# Mutating a nanobody against a TIGR03792 family protein

The starting design was a 121-residue nanobody (VHH) docked mainly through CDR3 onto a TIGR03792 family protein from the Terrabacteria group, possibly a single domain of it. All structures and binding changes here are computational predictions, not observations. Numbering is sequential along each chain rather than by an antibody scheme.

Target: MSDGFRYTSDERLPVEVLVFDVAPEHVAEFLTVDHEVWTLGEAFIDGADHIPFLSKEVWLDDAHPGRITLTFVWESLDSWQQVGETTLQEALQARFDERFTHPVTLVRAYHEDSNYGIHRWSRFERTD

Starting nanobody: EVQLVESGGGLVQAGGFLRLSCELRGSTSSTYLTAWFRQAPGKEREFVAGMRKTGYYAEFVKGRFTISRDNAKSTVYLQMSSLKPEDTAIYFCARSRFNFPGSTEDVYNYWGRGTQVTVSS

Co-folded model of the target and the binder:
């Protein structure tokens, strides 16, 4: 038996991947505002007692300065839909727009929707 | 239950104009962006114009089409002028739950059934 890893499979966890472009000189500011507004705002919803996503990762690509990839694995479709509630999203968008005043383009989006699903089927994870 | 209903398509001669309408029906949890895409026979669906706070446009239609919004009617319009036979396509209205401009299909979560525009030479 191998120590130091966990493998799970046959899962159906909602996945979301968003790819943005911003001017390269504004990436550091984007990362800060994204964390303080979107990440914390979605993780710590008023009245909630747990974080609704299992993970959020932010990836940068040295070959494409200014391109920022956000990835989420949500704990459930219900949690993802709860976070997508209009009032919360509008409030977070307003806070983001107030603090980050530079152009942002959403280049690609991969996500669960009502017609098609992208979901995490398996995960191999080192635990030590 | 979000429904997008396009209207205003039809047959028009080259050089003419049309105004397409996209009416939002039903409730939505978060919808900020409305865009128009089009699909000509045998081609992939392509971005035409989008509306967030202001309009943004595909390069091939810039200057000929104008997107606008009437919030009281929950309707977005595409004013098309100087129409060419190459503009012949089914035009689809789409909405995104994301509030950032984007020109790829995967940015948009809700789609209408489309309205036919035919431009004769």
């Amino acid at each position: 038996m191998s120590d130091g890893f966990r493998y799970t499979s046959d899962e159906r966890l909602p996945v979301e991947v968003l790819v943005f472009d911003v001017a390269p000189e504004h990436v550091a500011e984007f990362l800060t505002v994204d964390h303080e507004v979107w990440t914390l705002g979605e993780a710590f919803i008023d009245g909630a007692d747990h974080i609704p996503f299992l993970s959020k990762e932010v990836w940068l690509d040295d070959a494409h300065p200014g391109r920022i990839t956000l990835t989420f694995v949500w704990e459930s479709l219900d949690s993802w839909q709860q976070v997508g509630e209009t009032t919360l999203q509008e409030a977070l968008q307003a806070r983001f727009d107030e603090r980050f005043t530079h152009p942002v383009t959403l280049v690609r989006a991969y996500h669960e929707d009502s017609n098609y699903g992208i979901h995490r089927w398996s995960r191999f994870e080192r635990t030590d | 239950e979000v429904q997008l209903v396009e209207s205003g398509g039809g047959l028009v001669q080259a050089g003419g104009f049309l105004r397409l309408s996209c009416e939002l029906r039903g409730s939505t949890s978060s919808t900020y962006l409305t865009a128009w895409f089009r699909q000509a026979p045998g081609k992939e669906r392509e971005f035409v114009a989008g509306m967030r706070k202001t309009g943004y446009y595909a390069e091939f239609v810039k200057g000929r089409f104008t997107i606008s919004r009437d919030n009281a009617k929950s309707t977005v319009y595409l004013q098309m002028s100087s129409l060419k036979p190459e503009d012949t396509a089914i035009y689809f209205c789409a909405r995104s739950r994301f509030n950032f401009p984007g020109s790829t299909e995967d940015v948009y979560n809700y789609w209408g059934r489309g309205t036919q525009v035919t431009v004769s030479s």

CDR3 lay along a target strand running through Leu106 to Ala109. The nanobody's Phe98 and Phe100 covered largely hydrophobic patches, Pro101 made a backbone hydrogen bond to that strand, and Asp106 formed a salt bridge with the target's Arg108. From CDR2, Arg52 paired with the target's Asp97. Each variant was built on the best design so far, called the parent sequence.

## 1. G102H

Predicted binding deteriorated after G102H. In CDR3, Gly102 had only grazed the target's Leu106, and with histidine there the complex could not be modelled reliably. The loop may need glycine's small size or backbone freedom.

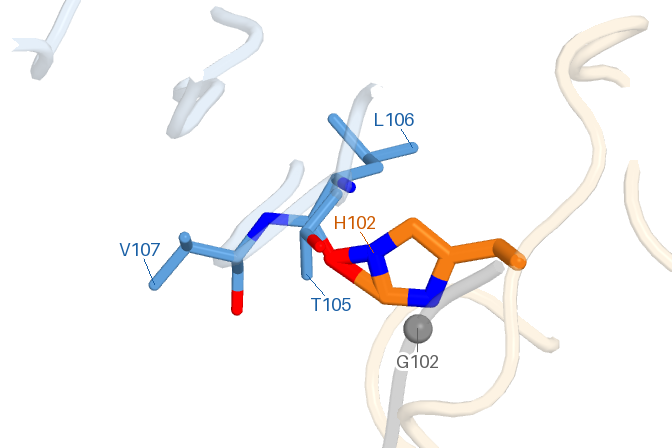
G102H near target Thr105, Leu106 and Val107, with the old side chain gray, the new one orange and target residues blue. These views use one predicted model apiece and draw its polar contacts as dashes; a bond that most other predictions lack is treated as absent in the text.

## 2. N109A

Set against the parent sequence, N109A was predicted to bind less well. Asn109 in CDR3 had hydrogen-bonded to the target's His111, which alanine's side chain cannot do. That bond may have helped steady this parent, as the variant had no dependable binding mode.

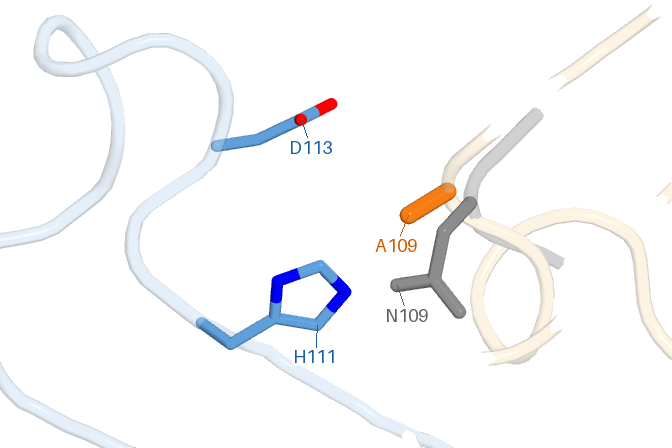
N109A near target His111 and Asp113.

## 3. N99L, T104V, N109T

Together, N99L, T104V and N109T lowered computed affinity. In CDR3, Asn99 had rested against the target's Gln93, while Thr104 and Asn109 had hydrogen-bonded to the target's Val107 backbone and His111, respectively. The loop became less polar and its placement uncertain, but no single mutation can be blamed.

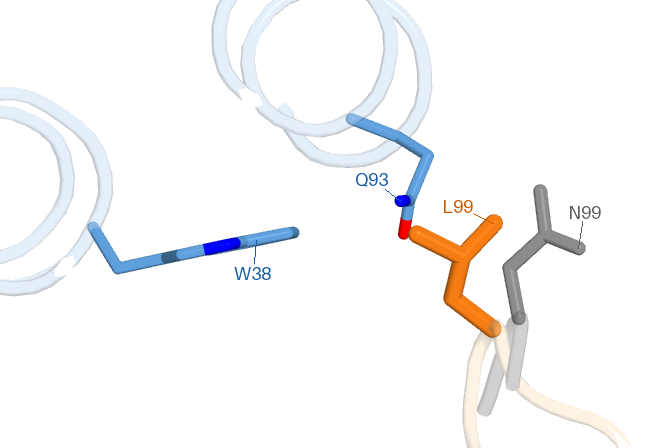
N99L laid onto the parent's pose, near target Trp38 and Gln93.

## 4. D106W

Grafting D106W onto the parent sequence loosened its predicted grip. Besides its salt bridge to the target's Arg108, CDR3's Asp106 had made hydrogen bonds with the target's Ala109 backbone and His111. Bulky, neutral tryptophan cannot replace that charge pair, which probably explains why no convincing complex emerged.

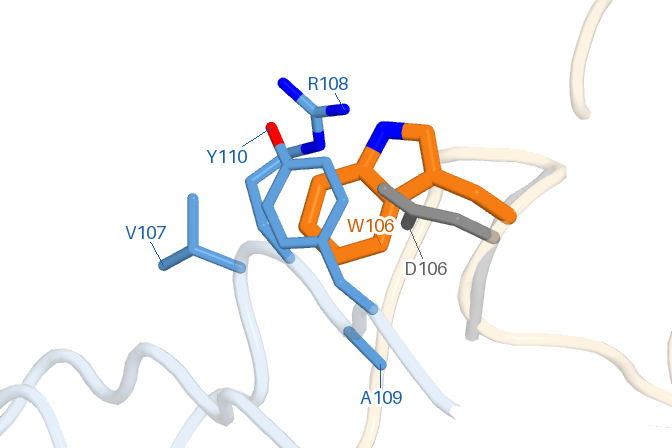
D106W laid onto the parent's pose, near target Val107, Arg108, Ala109 and Tyr110.

## 5. Y32H

With Y32H, modelled binding held about steady, and the parent sequence was kept. Tyr32 in CDR1 had just brushed the target's Thr86, and histidine made no lasting contact, suggesting little was at stake.

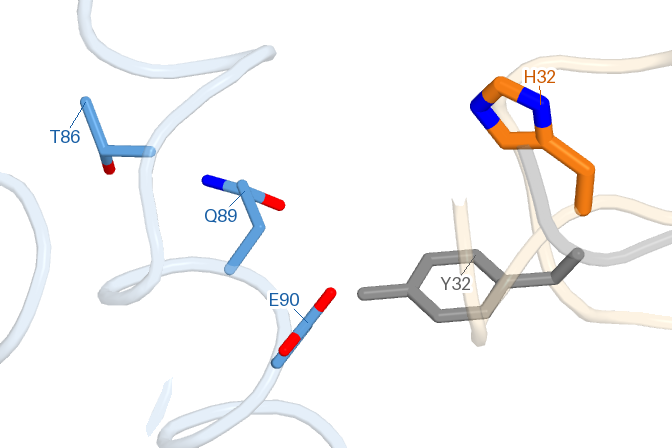
Y32H near target Thr86, Gln89 and Glu90.

## 6. F98M, D106Q, V107F

The combination of F98M, D106Q and V107F was likely a setback. The nanobody's Phe98 had covered the target's Leu18, Leu106, Ala109 and His111, and its Val107 had also leaned on Leu106. This variant removed that ring, neutralized Asp106 and enlarged position 107. It could not be placed with confidence, and any of the three could be responsible.

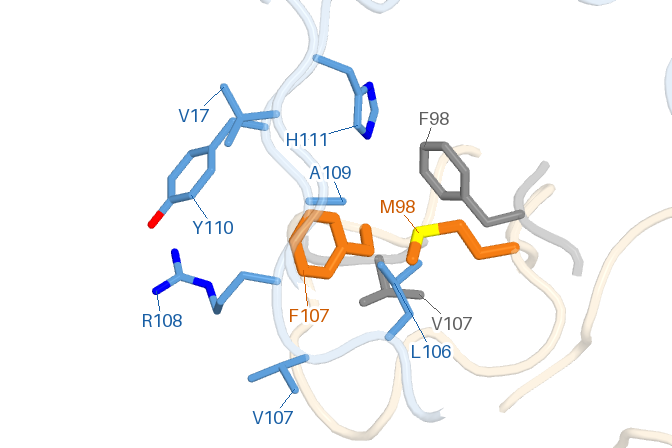
F98M and V107F laid onto the parent's pose, near target Leu106, Arg108, Ala109 and His111.

## 7. R97E

Computed binding weakened after R97E. Arg97 in CDR3 had lain against the target's Trp80, and the glutamate variant had no clear docking position. Arginine's long chain and flat, cationic tip plausibly suit an indole ring better than a carboxylate does.

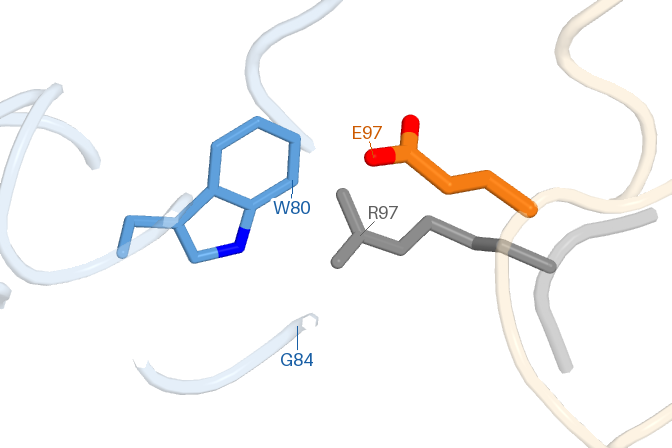
R97E laid onto the parent's pose, near target Trp80 and Gly84.

## 8. R97K, F100L, G102Q

Compared with the parent sequence, the R97K, F100L and G102Q variant was predicted to be inferior. Lysine kept the charge at position 97 but not arginine's shape. Leucine removed the ring that had packed against the target's Phe20, Phe96 and Val104, and glutamine added bulk at position 102. The resulting pose was too uncertain to separate these effects.

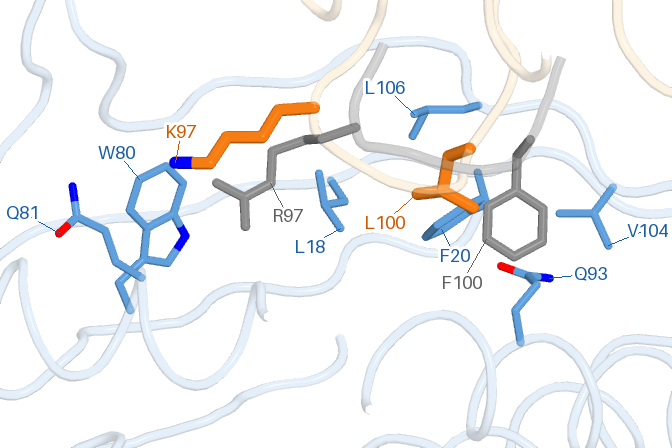
F100L and R97K laid onto the parent's pose, near target Phe20, Trp80, Gln93 and Val104.

## 9. S29H, R97L, S103T

S29H, R97L and S103T reduced predicted affinity, and no trustworthy complex was obtained. Ser29 in CDR1 had only skimmed the target's Thr86, and Ser103 in CDR3 had no stable partner. That makes losing Arg97 against the target's Trp80 the natural suspect, though it was not isolated here.

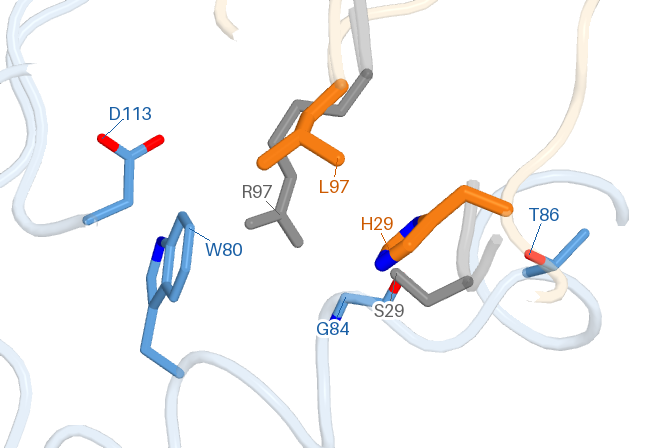
S29H and R97L near target Trp80, Gly84 and Thr86.

## 10. F98Y

Introducing F98Y greatly tightened the modelled grip, and this variant became the parent sequence. Tyrosine kept phenylalanine's packing on the target's Leu18, Leu106, Ala109 and His111, and added packing and a hydrogen bond with the target's Glu16. The new hydroxyl seems to suit a hydrophobic patch with an acidic rim. The gain came even though the nanobody's Asp106 lost its hydrogen bond to the target's Ala109 backbone.

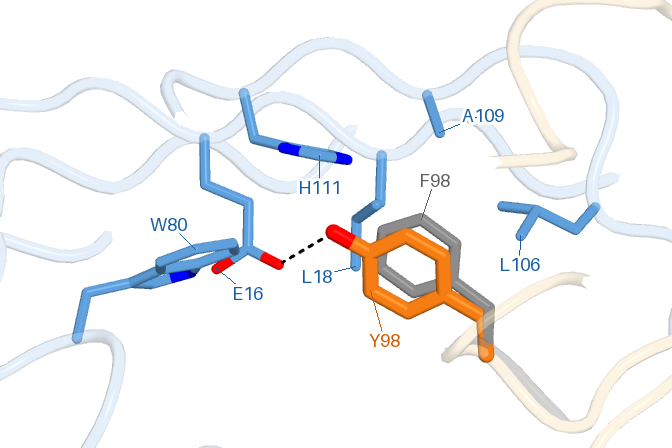
F98Y near target Glu16, Leu18, Leu106, Ala109 and His111.

## 11. T54D, P101V, T104S

Predicted binding improved with T54D, P101V and T104S, and all three were carried forward. Position 54 in CDR2 made no steady contact either way. Val101 kept proline's backbone hydrogen bond to the target's Leu106, while Ser104 gave up threonine's bond to the target's Val107 backbone and retained only glancing contact. The nanobody's Asp106 regained its bond to the target's Ala109. CDR3 may have settled better, but the credit cannot be divided.

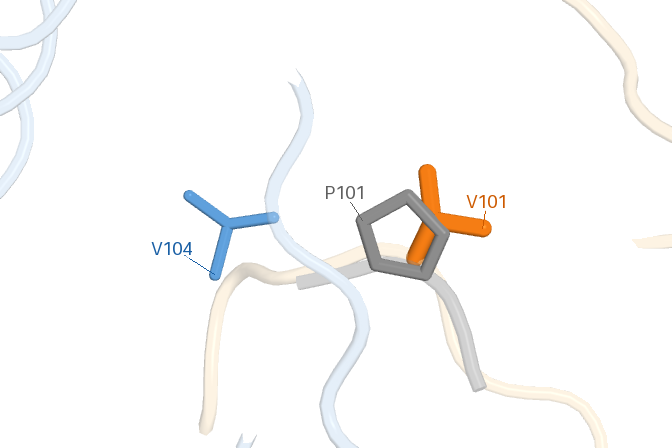
P101V near target Val104.

## 12. Y108F

Y108F was likely an improvement, and it joined the parent sequence. Neither tyrosine nor phenylalanine at this CDR3 position held a contact with the target, so direct interactions do not explain the result. The nanobody's Ser29 did begin packing against the target's Glu90, perhaps through a small shift in pose.

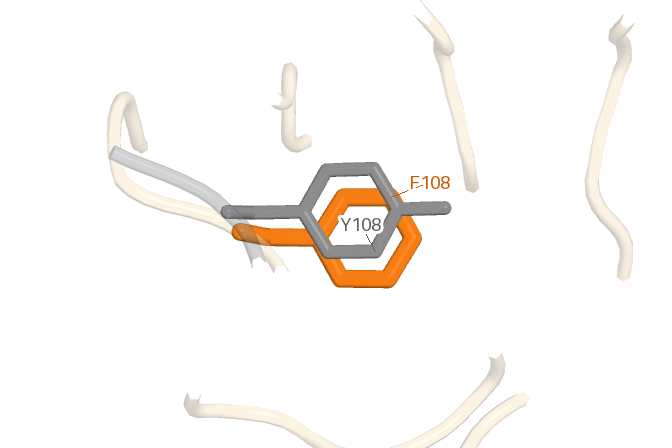
Y108F, with no target residue close enough to draw.

## 13. V101T, V107I, N109H

After V101T, V107I and N109H, computed binding remained comparable, so the parent sequence stayed. Thr101 preserved the backbone bond to the target's Leu106, and Ile107 extended valine's packing on the target's Leu106 and Arg108 to Ala109. His109 packed against the target's His111, which Asn109 by now only grazed. The nanobody's Asn99 also gained a backbone hydrogen bond to the target's Gln93, yet the extra contacts brought no clear benefit.

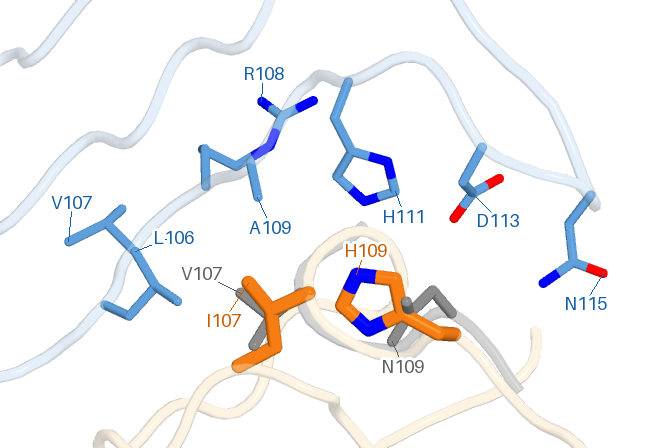
V107I and N109H near target Leu106, Arg108, Ala109 and His111.

## 14. D106V

Against the parent sequence, D106V was predicted to bind far more weakly. Valine still touched the target's Arg108, but the salt bridge and the contacts with the target's Ala109 were gone. The nanobody's Ser29 also lost its packing on the target's Glu90. As with tryptophan, a hydrophobic side chain apparently could not substitute for the carboxylate.

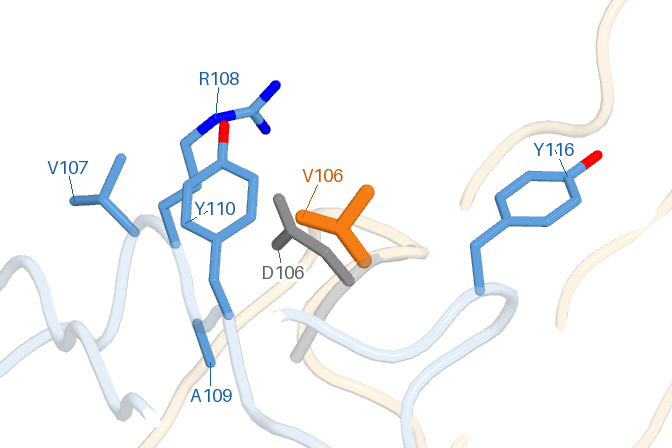
D106V near target Val107, Arg108, Ala109 and Tyr110.

## 15. S29A, Y98I, V107T

S29A, Y98I and V107T sharply lowered modelled affinity and were not kept. Ala29 traded serine's contacts with the target's Glu90 for a backbone hydrogen bond to the target's Thr86. Ile98 still touched the target's Leu18 and Leu106 but no longer reached Glu16 or Ala109, while Thr107 kept valine's partners. The nanobody's Asp106 also lost hold of the target's Ala109. Removing Tyr98 was probably the main cost, although the mutations came together.

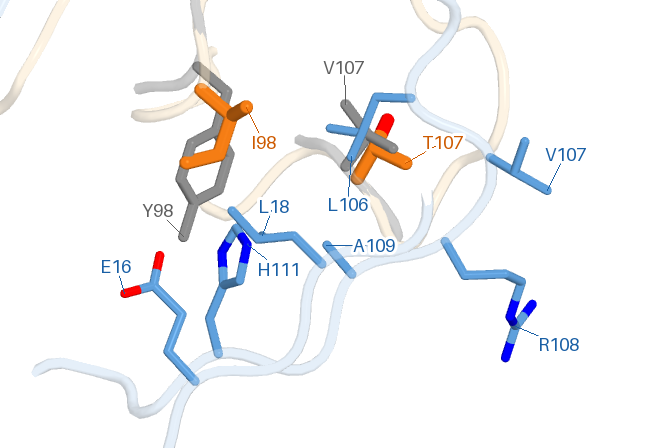
Y98I and V107T near target Glu16, Leu18, Leu106, Arg108 and Ala109.

## The final design and what the target favors

The best design was variant 12, carrying T54D, F98Y, P101V, T104S and Y108F. It had a confidently modelled interface and far better predicted binding than the start.

Final nanobody: EVQLVESGGGLVQAGGFLRLSCELRGSTSSTYLTAWFRQAPGKEREFVAGMRKDGYYAEFVKGRFTISRDNAKSTVYLQMSSLKPEDTAIYFCARSRYNFVGSSEDVFNYWGRGTQVTVSS

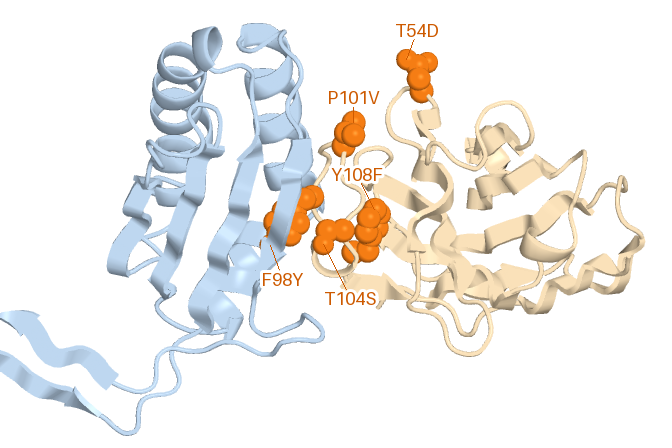
The final complex, with the target pale blue, the nanobody pale orange and side chains that differ from the start as orange spheres.

Above all, the predictions favor two CDR3 side chains. One is tyrosine at 98, covering the target's Leu18 and Leu106 while hydrogen-bonding to its Glu16. The other is aspartate at 106, pairing with the target's Arg108 and Ala109 backbone.

They also favor keeping the nanobody's Arg97 against the target's Trp80 and a small, flexible Gly102. The nanobody's Phe100 among the target's aromatic residues and its Arg52 opposite the target's Asp97 look worth preserving, though neither was mutated alone. Position 101 bonded through its backbone with proline, valine or threonine, and phenylalanine was preferred over tyrosine at 108, for unclear reasons.

The changes to avoid, on these predictions, are hydrophobic residues at nanobody position 106, an acid at 97, bulk at 102 and, less certainly, loss of the ring at 98.